Mutating a minibinder against a HicB-like antitoxin

The target was a bacterial protein containing a HicB-like antitoxin domain, and the binder was a 73-residue minibinder. All structures were predicted, and each effect came from comparing modelled interfaces, with nothing measured.

Target sequence: MSYQISVIIEKDEDGYYAYSPQLEGCQSQGDTLEEVKRNIQEAIELYLSTLSEVEKHNLLNREIVTMSIEVNVA

Starting design: GPLSEATKAELRRLAERAARRSPDPEQVAVFRALISDPEIAKHARGGELYVPKRVIGPSGREYIIAAALPLKQ

Co-folded model of the target and the binder:
């Protein structure tokens, strides 16, 4: 069974951090983009392996959309 | 064996990042307790730490922690 899982990756001075807004508690980090992408995929696979079919339906039944909004503040 | 101090520092950094994002202080506390758990080192293999864990918090609520990160010297 394949699933589409949303991932957010943030980079700061200390490296890369990744998490899934769908899967509370699922996260990883790495020193490079390639490393954190690999690590979060494994974390997601581990997370999903702990879930029942009902739990998967409950956590994965929403659509995640991201967008950028330009705002001007004084 | 026990995790290196560098790997423990990485886990603390991960928990700090999660705390800044999470609105649930019990989830943050559960994660911090996990990184202090002497059993966490058993998840270390092949240069990486894999943490698949179900944990019951003080409120009785269940949390799932899944993290993968490199081991450090």
């Amino acid at each position: 069974m394949s699933y589409q899982i949303s991932v957010i990756i943030e980079k700061d001075e200390d490296g890369y951090y990744a998490y899934s807004p769908q899967l509370e508690g699922c996260q990883s980090q790495g020193d490079t983009l390639e490393e954190v992408k690999r690590n979060i995929q494994e974390a997601i696979e581990l997370y999903l392996s702990t879930l029942s079919e009902v739990e998967k339906h409950n956590l994965l039944n929403r659509e995640i959309v991201t967008m950028s909004i330009e705002v001007n503040v004084a | 064996g026990p995790l290196s101090e560098a790997t423990k520092a990485e886990l603390r950094r991960l928990a700090e990042r999660a705390a800044r994002r999470s609105p649930d202080p019990e989830q943050v506390a559960v994660f911090r307790a996990l990184i202090s758990d002497p059993e966490i080192a058993k998840h270390a293999r092949g240069g990486e730490l894999y943490v698949p864990k179900r944990v019951i918090g003080p409120s009785g609520r269940e949390y799932i922690i899944a993290a993968a990160l490199p081991l450090k010297q």

The starting design met the target with both helices and strands. On its first helix, E10, R13, L14, R17 and R21 faced a patch that included target D12, D14, Y17 and Q29. Its second strand paired through the backbone of A66 with target G25 and Q27, while Y50, P52 and R54 on its first strand lay along the target's helical residues E42, L46 and T50. Each variant was compared with the baseline, meaning the best design up to that point.

Variant 1. With Q27E, recognition of the target was predicted to deteriorate sharply. Binder Q27, on the second helix, had hydrogen-bonded to target E24. The variant could not be placed reliably, so its contacts were unknown, but repulsion between two glutamates was a plausible cause.

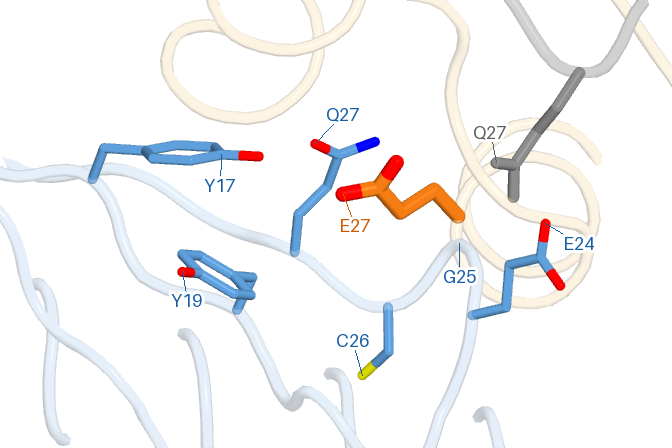
Q27E laid onto the earlier design's pose, with the old side chain gray, the new one orange and target residues, including E24 and G25, blue. Throughout, dashed lines are the polar contacts of just the one model drawn; the text follows the consensus of the predictions, so the two can differ.

Variant 2. The A67F variant was expected to bind far more avidly than the baseline, and replaced it. On the second strand, alanine had only grazed target Q27 and A43. Phenylalanine also reached target S28 and L46, still lightly, and may have filled spare room between strand and helix. Nearby, binder L14 and A68 gained backbone hydrogen bonds to target Q29 and S28, respectively.

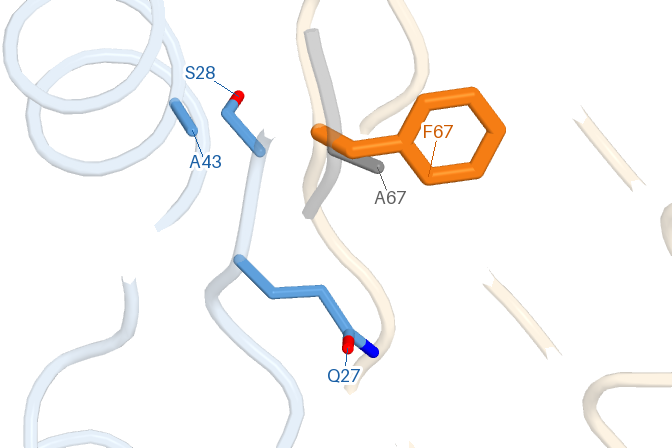
A67F beside target Q27, S28 and A43.

Variant 3. The computed effect of F67M on binding was a reduction, so F67 stayed. Methionine brushed target Q27, A43 and L46 but no longer reached S28, and binder L69 lost contact with target Q29. A flexible chain perhaps filled this space less well than a rigid ring.

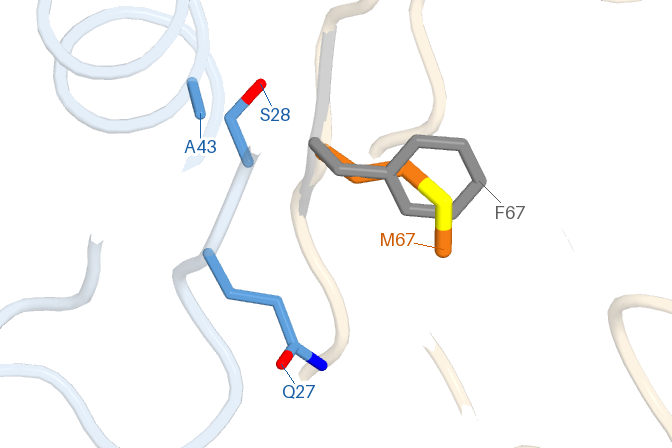
F67M with target Q27, S28 and A43.

Variant 4. Carrying E48R, the binder was predicted to bind better, and the mutation was kept. Glutamate on the first strand had sat close to the similarly charged target E42. Arginine formed a salt bridge with it and a hydrogen bond to target N39, which apparently outweighed lying against the positive target R38.

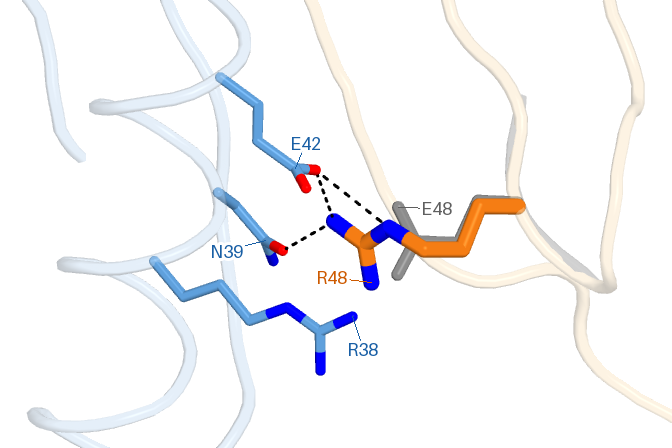
E48R among target R38, N39 and E42.

Variant 5. Under R17H, modelled affinity moved downward. Binder R17 had formed a salt bridge with target D12, rested on Y17 and hydrogen-bonded to Q29. The shorter, mostly neutral histidine still met target Y17, but offered D12 only a hydrogen bond and lost the link to Q29.

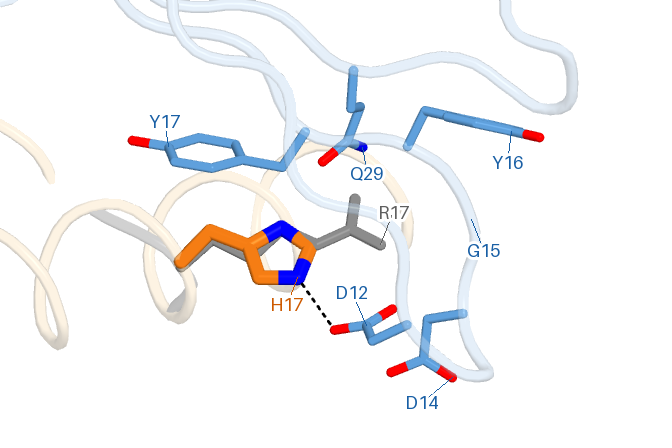
R17H near target D12, Y17 and Q29.

Variant 6. Once A66G was made, predicted recognition of the target deteriorated. The backbone pairing with target G25 and Q27 survived, but the methyl group that had nestled against target L46 and Y47 was gone. Glycine's flexibility may also have loosened the strand.

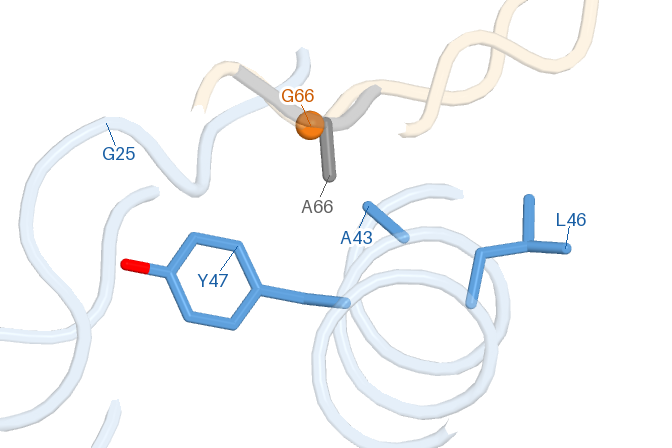
A66G beside target G25, L46 and Y47.

Variant 7. The L14Q variant was predicted to bind much less avidly than the baseline. Leucine had lain across target Y17, Q27, S28 and Q29, whereas glutamine held only Q29. A polar amide seemed a poor cover for this stretch of sheet, and binder R17 and A68 also lost hydrogen bonds to it.

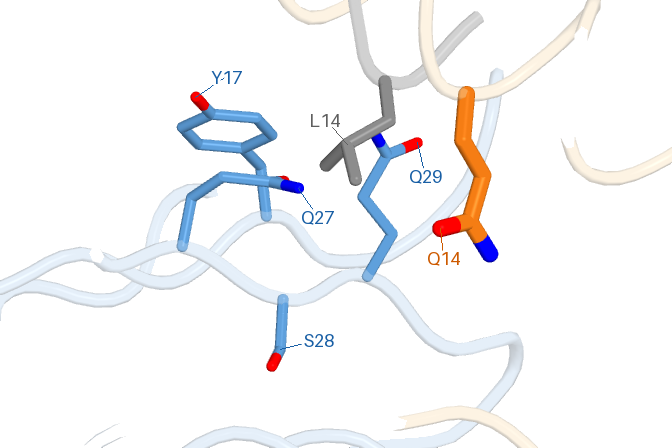
L14Q with target Y17, Q27, S28 and Q29.

Variant 8. Judged against the baseline, E10V reduced computed binding. Valine still touched target Q29, but both the backbone and side-chain hydrogen bonds seen with glutamate disappeared. Nonpolar contact was apparently too little compensation beside this amide.

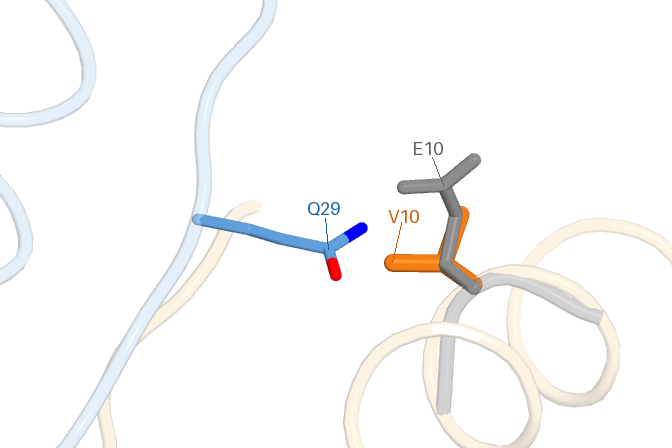
E10V next to target Q29.

Variant 9. With R17Q, the binder was expected to bind worse than the baseline. Glutamine stayed against target Y17, traded the salt bridge with D12 for a hydrogen bond and lost the bond to Q29. New contacts from binder R13, including a salt bridge with target D31, did not make up the difference.

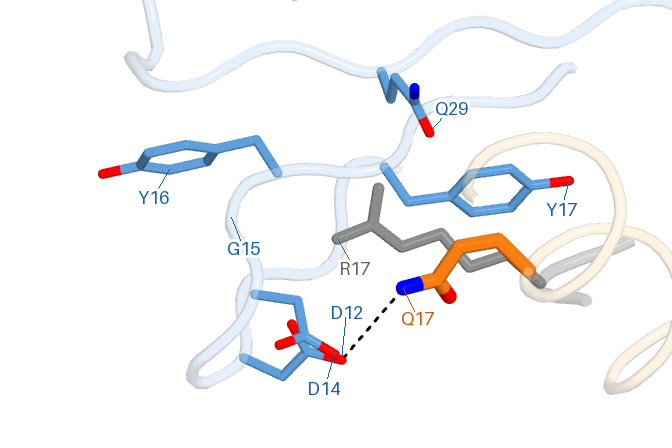
R17Q near target D12, Y17 and Q29.

Variant 10. Under A66H, predicted affinity fell steeply. Histidine preserved the strand pairing and the contact with target Y47 but lost the one with target L46. The listed changes in packing seemed modest for such a fall; the ring may have been too bulky for a space that suited a methyl group.

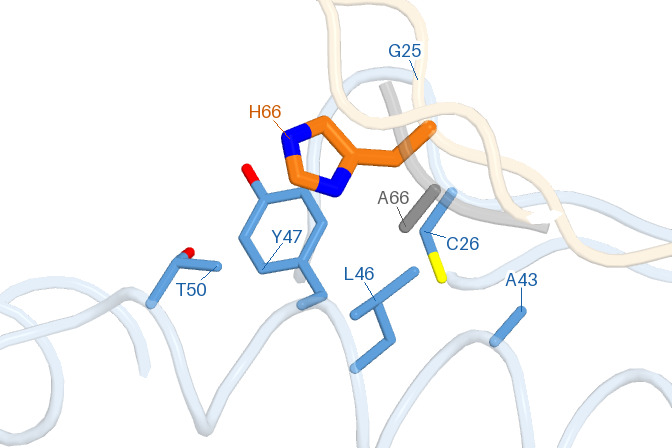
A66H amid target G25, A43, L46 and Y47.

Variant 11. After A68S, recognition of the target was predicted to continue essentially unaltered, and A68 was retained. Like alanine, serine made a backbone hydrogen bond to target S28 and leaned on target E42. Its hydroxyl found no new partner on the target.

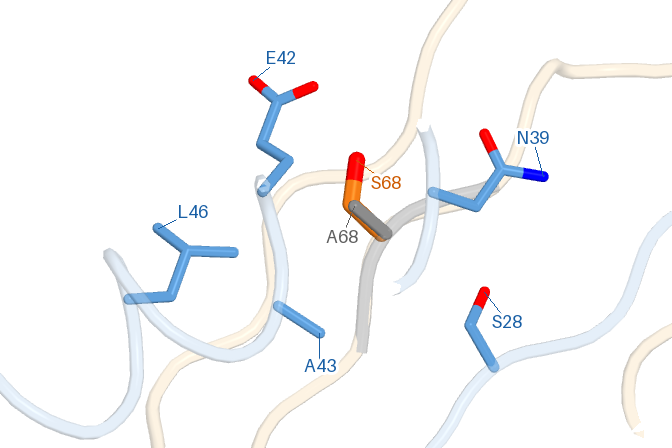
A68S beside target S28, N39 and E42.

Variant 12. The I64F variant was expected to bind about as well as the baseline and was not carried forward. Isoleucine on the second strand had rested on target Y47, and phenylalanine reached target L51 as well. Either hydrophobic side chain seemed sufficient.

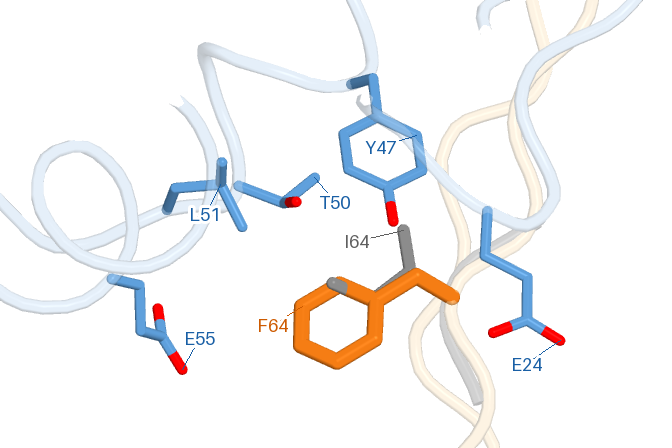
I64F with target Y47 and L51.

Variant 13. The modelled effect of A18L on binding was an improvement, and it joined A67F/E48R in the baseline. Alanine on the first helix had scarcely reached target Y17 and Q27, while leucine settled against Q27. The fuller packing probably explained the gain, although binder F31 gave up its own contact with that glutamine.

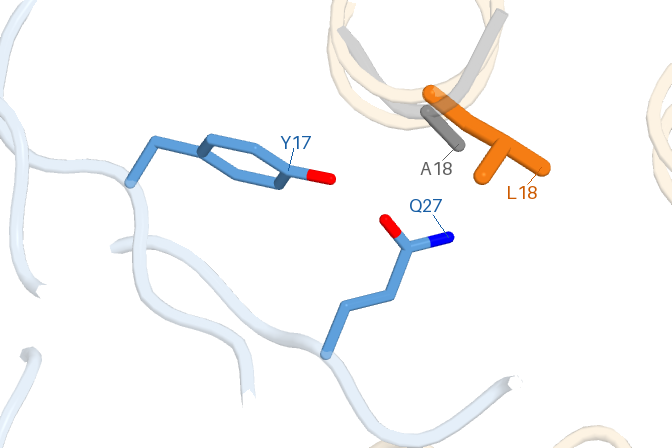
A18L facing target Y17 and Q27.

Variant 14. Carrying L14N, the binder bound worse in the prediction. Asparagine touched target Y17 and hydrogen-bonded to Q29, but left target Q27 and S28 without leucine's cover. Binder E10, R17 and L18 also lost contacts, again suggesting that leucine helped seat its neighbours.

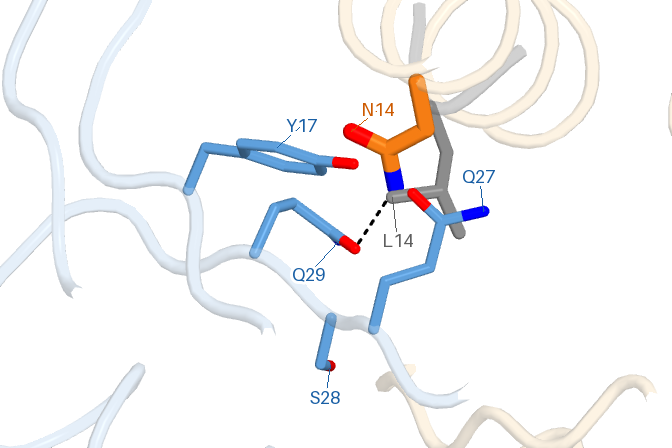
L14N with target Y17, Q27, S28 and Q29.

Variant 15. Under R17M, computed affinity dropped markedly. Methionine lay against target Y17 and Q29 but reproduced neither the salt bridge with D12 nor the hydrogen bond to Q29. Binder E10 and L14 lost their backbone bonds to target Q29 too, and new salt bridges from binder R13 and R20 did not compensate.

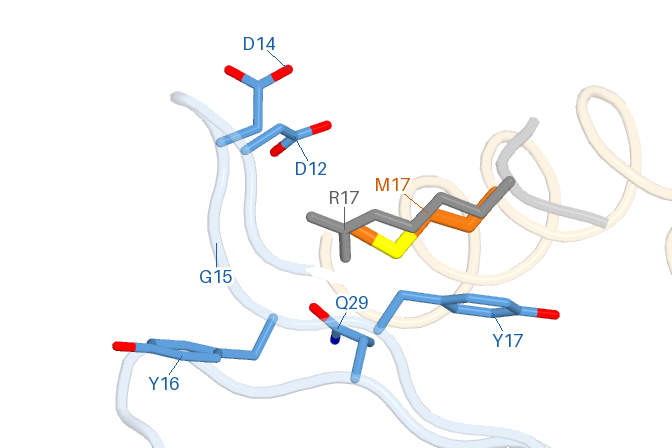
R17M near target D12, Y17 and Q29.

Variant 16. With P70K, predicted recognition remained much the same, so proline stayed. Both residues only skimmed target E35 and N39. Lysine could in principle have paired with the glutamate, but no salt bridge appeared.

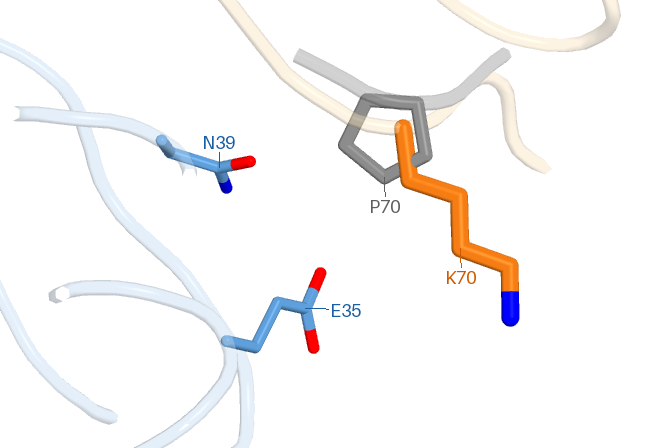
P70K beside target E35 and N39.

Variant 17. The R21M variant was predicted to bind less avidly than the baseline. Methionine kept arginine's packing against target Y17 and Y19 but lost its hydrogen bond to Y17, suggesting that the polar tip mattered. The hydrogen bond between binder Q27 and target E24 also disappeared.

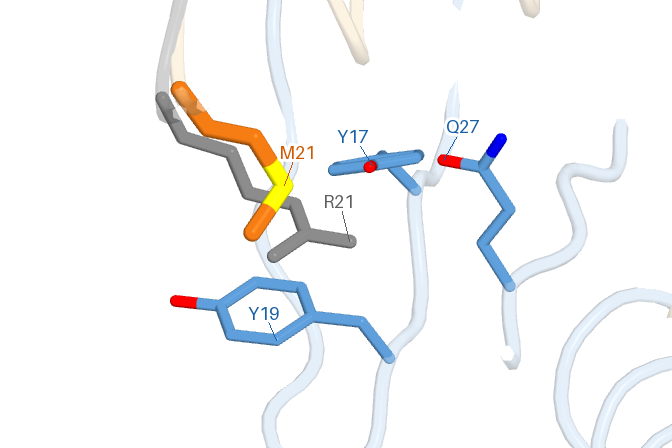
R21M with target Y17, Y19 and Q27.

Variant 18. The expected effect of R17L was a reduction in binding. Leucine made contact with target Y17 and Q29, but had no charge for target D12 and no side-chain donor for Q29. As with methionine, hydrophobic contact seemed unable to replace arginine's polar bonds.

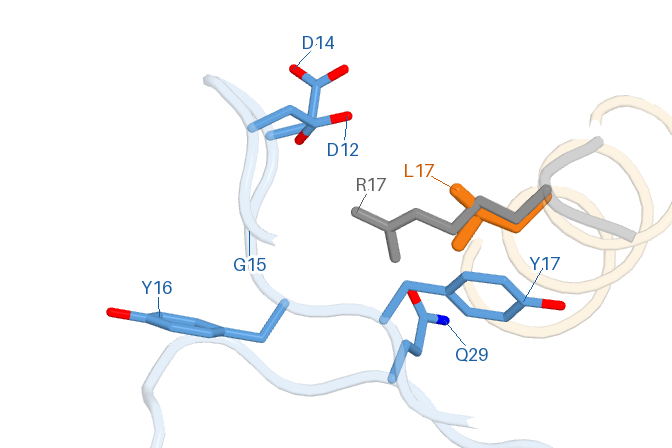
R17L near target D12, Y17 and Q29.

Variant 19. Carrying R13Q, the binder was predicted to bind much like the baseline, which stood. By this stage binder R13 merely rested against target D14, without the salt bridge of the starting design. Glutamine grazed target D14 and Q29, so little appeared to have been given up.

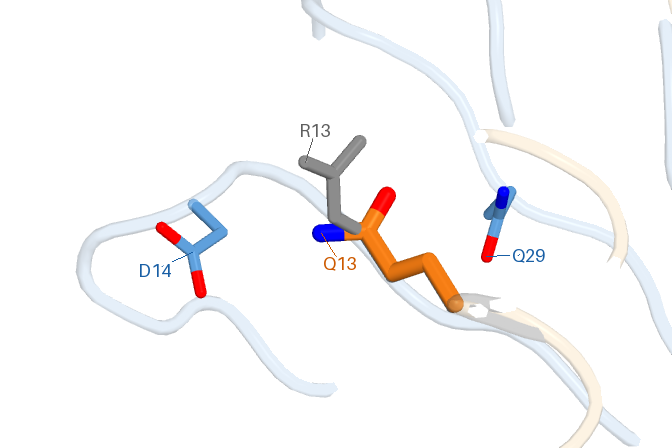
R13Q beside target D14 and Q29.

The best design overall was A18L/E48R/A67F. It had a confidently modelled interface and was predicted to bind far better than the starting design.

Final design: GPLSEATKAELRRLAERLARRSPDPEQVAVFRALISDPEIAKHARGGRLYVPKRVIGPSGREYIIAFALPLKQ

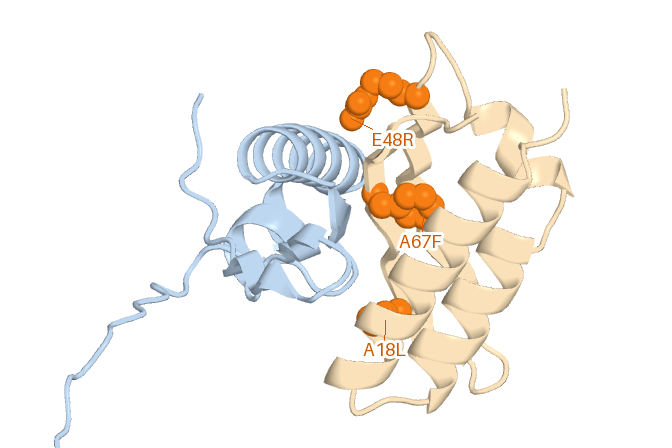
The final complex, with the target pale blue, the binder pale orange and the side chains changed by A18L/E48R/A67F as orange spheres.

The predictions favored a binder that paired a strand with target G25 and Q27 and fitted its side chains to the room available. Binder position 66 did best with alanine against target L46 and Y47, whereas position 67 preferred phenylalanine to alanine or methionine. On the binder's first helix, leucines at 14 and 18 covered the target's sheet around Q27. The favored polar partners were binder R17 for target D12 and Q29, binder E10 for target Q29, binder R21 for target Y17, and binder R48 for target E42.

The predictions disfavored glutamate at binder positions 27 and 48, which faced acidic target residues, as well as polar amides at 14 and glycine or histidine at 66. They also went against the nonpolar residues tried at 10 and 21 and every replacement tried for arginine at 17. Binder positions 13, 64, 68 and 70 each tolerated the one alternative tested, with no clear predicted gain.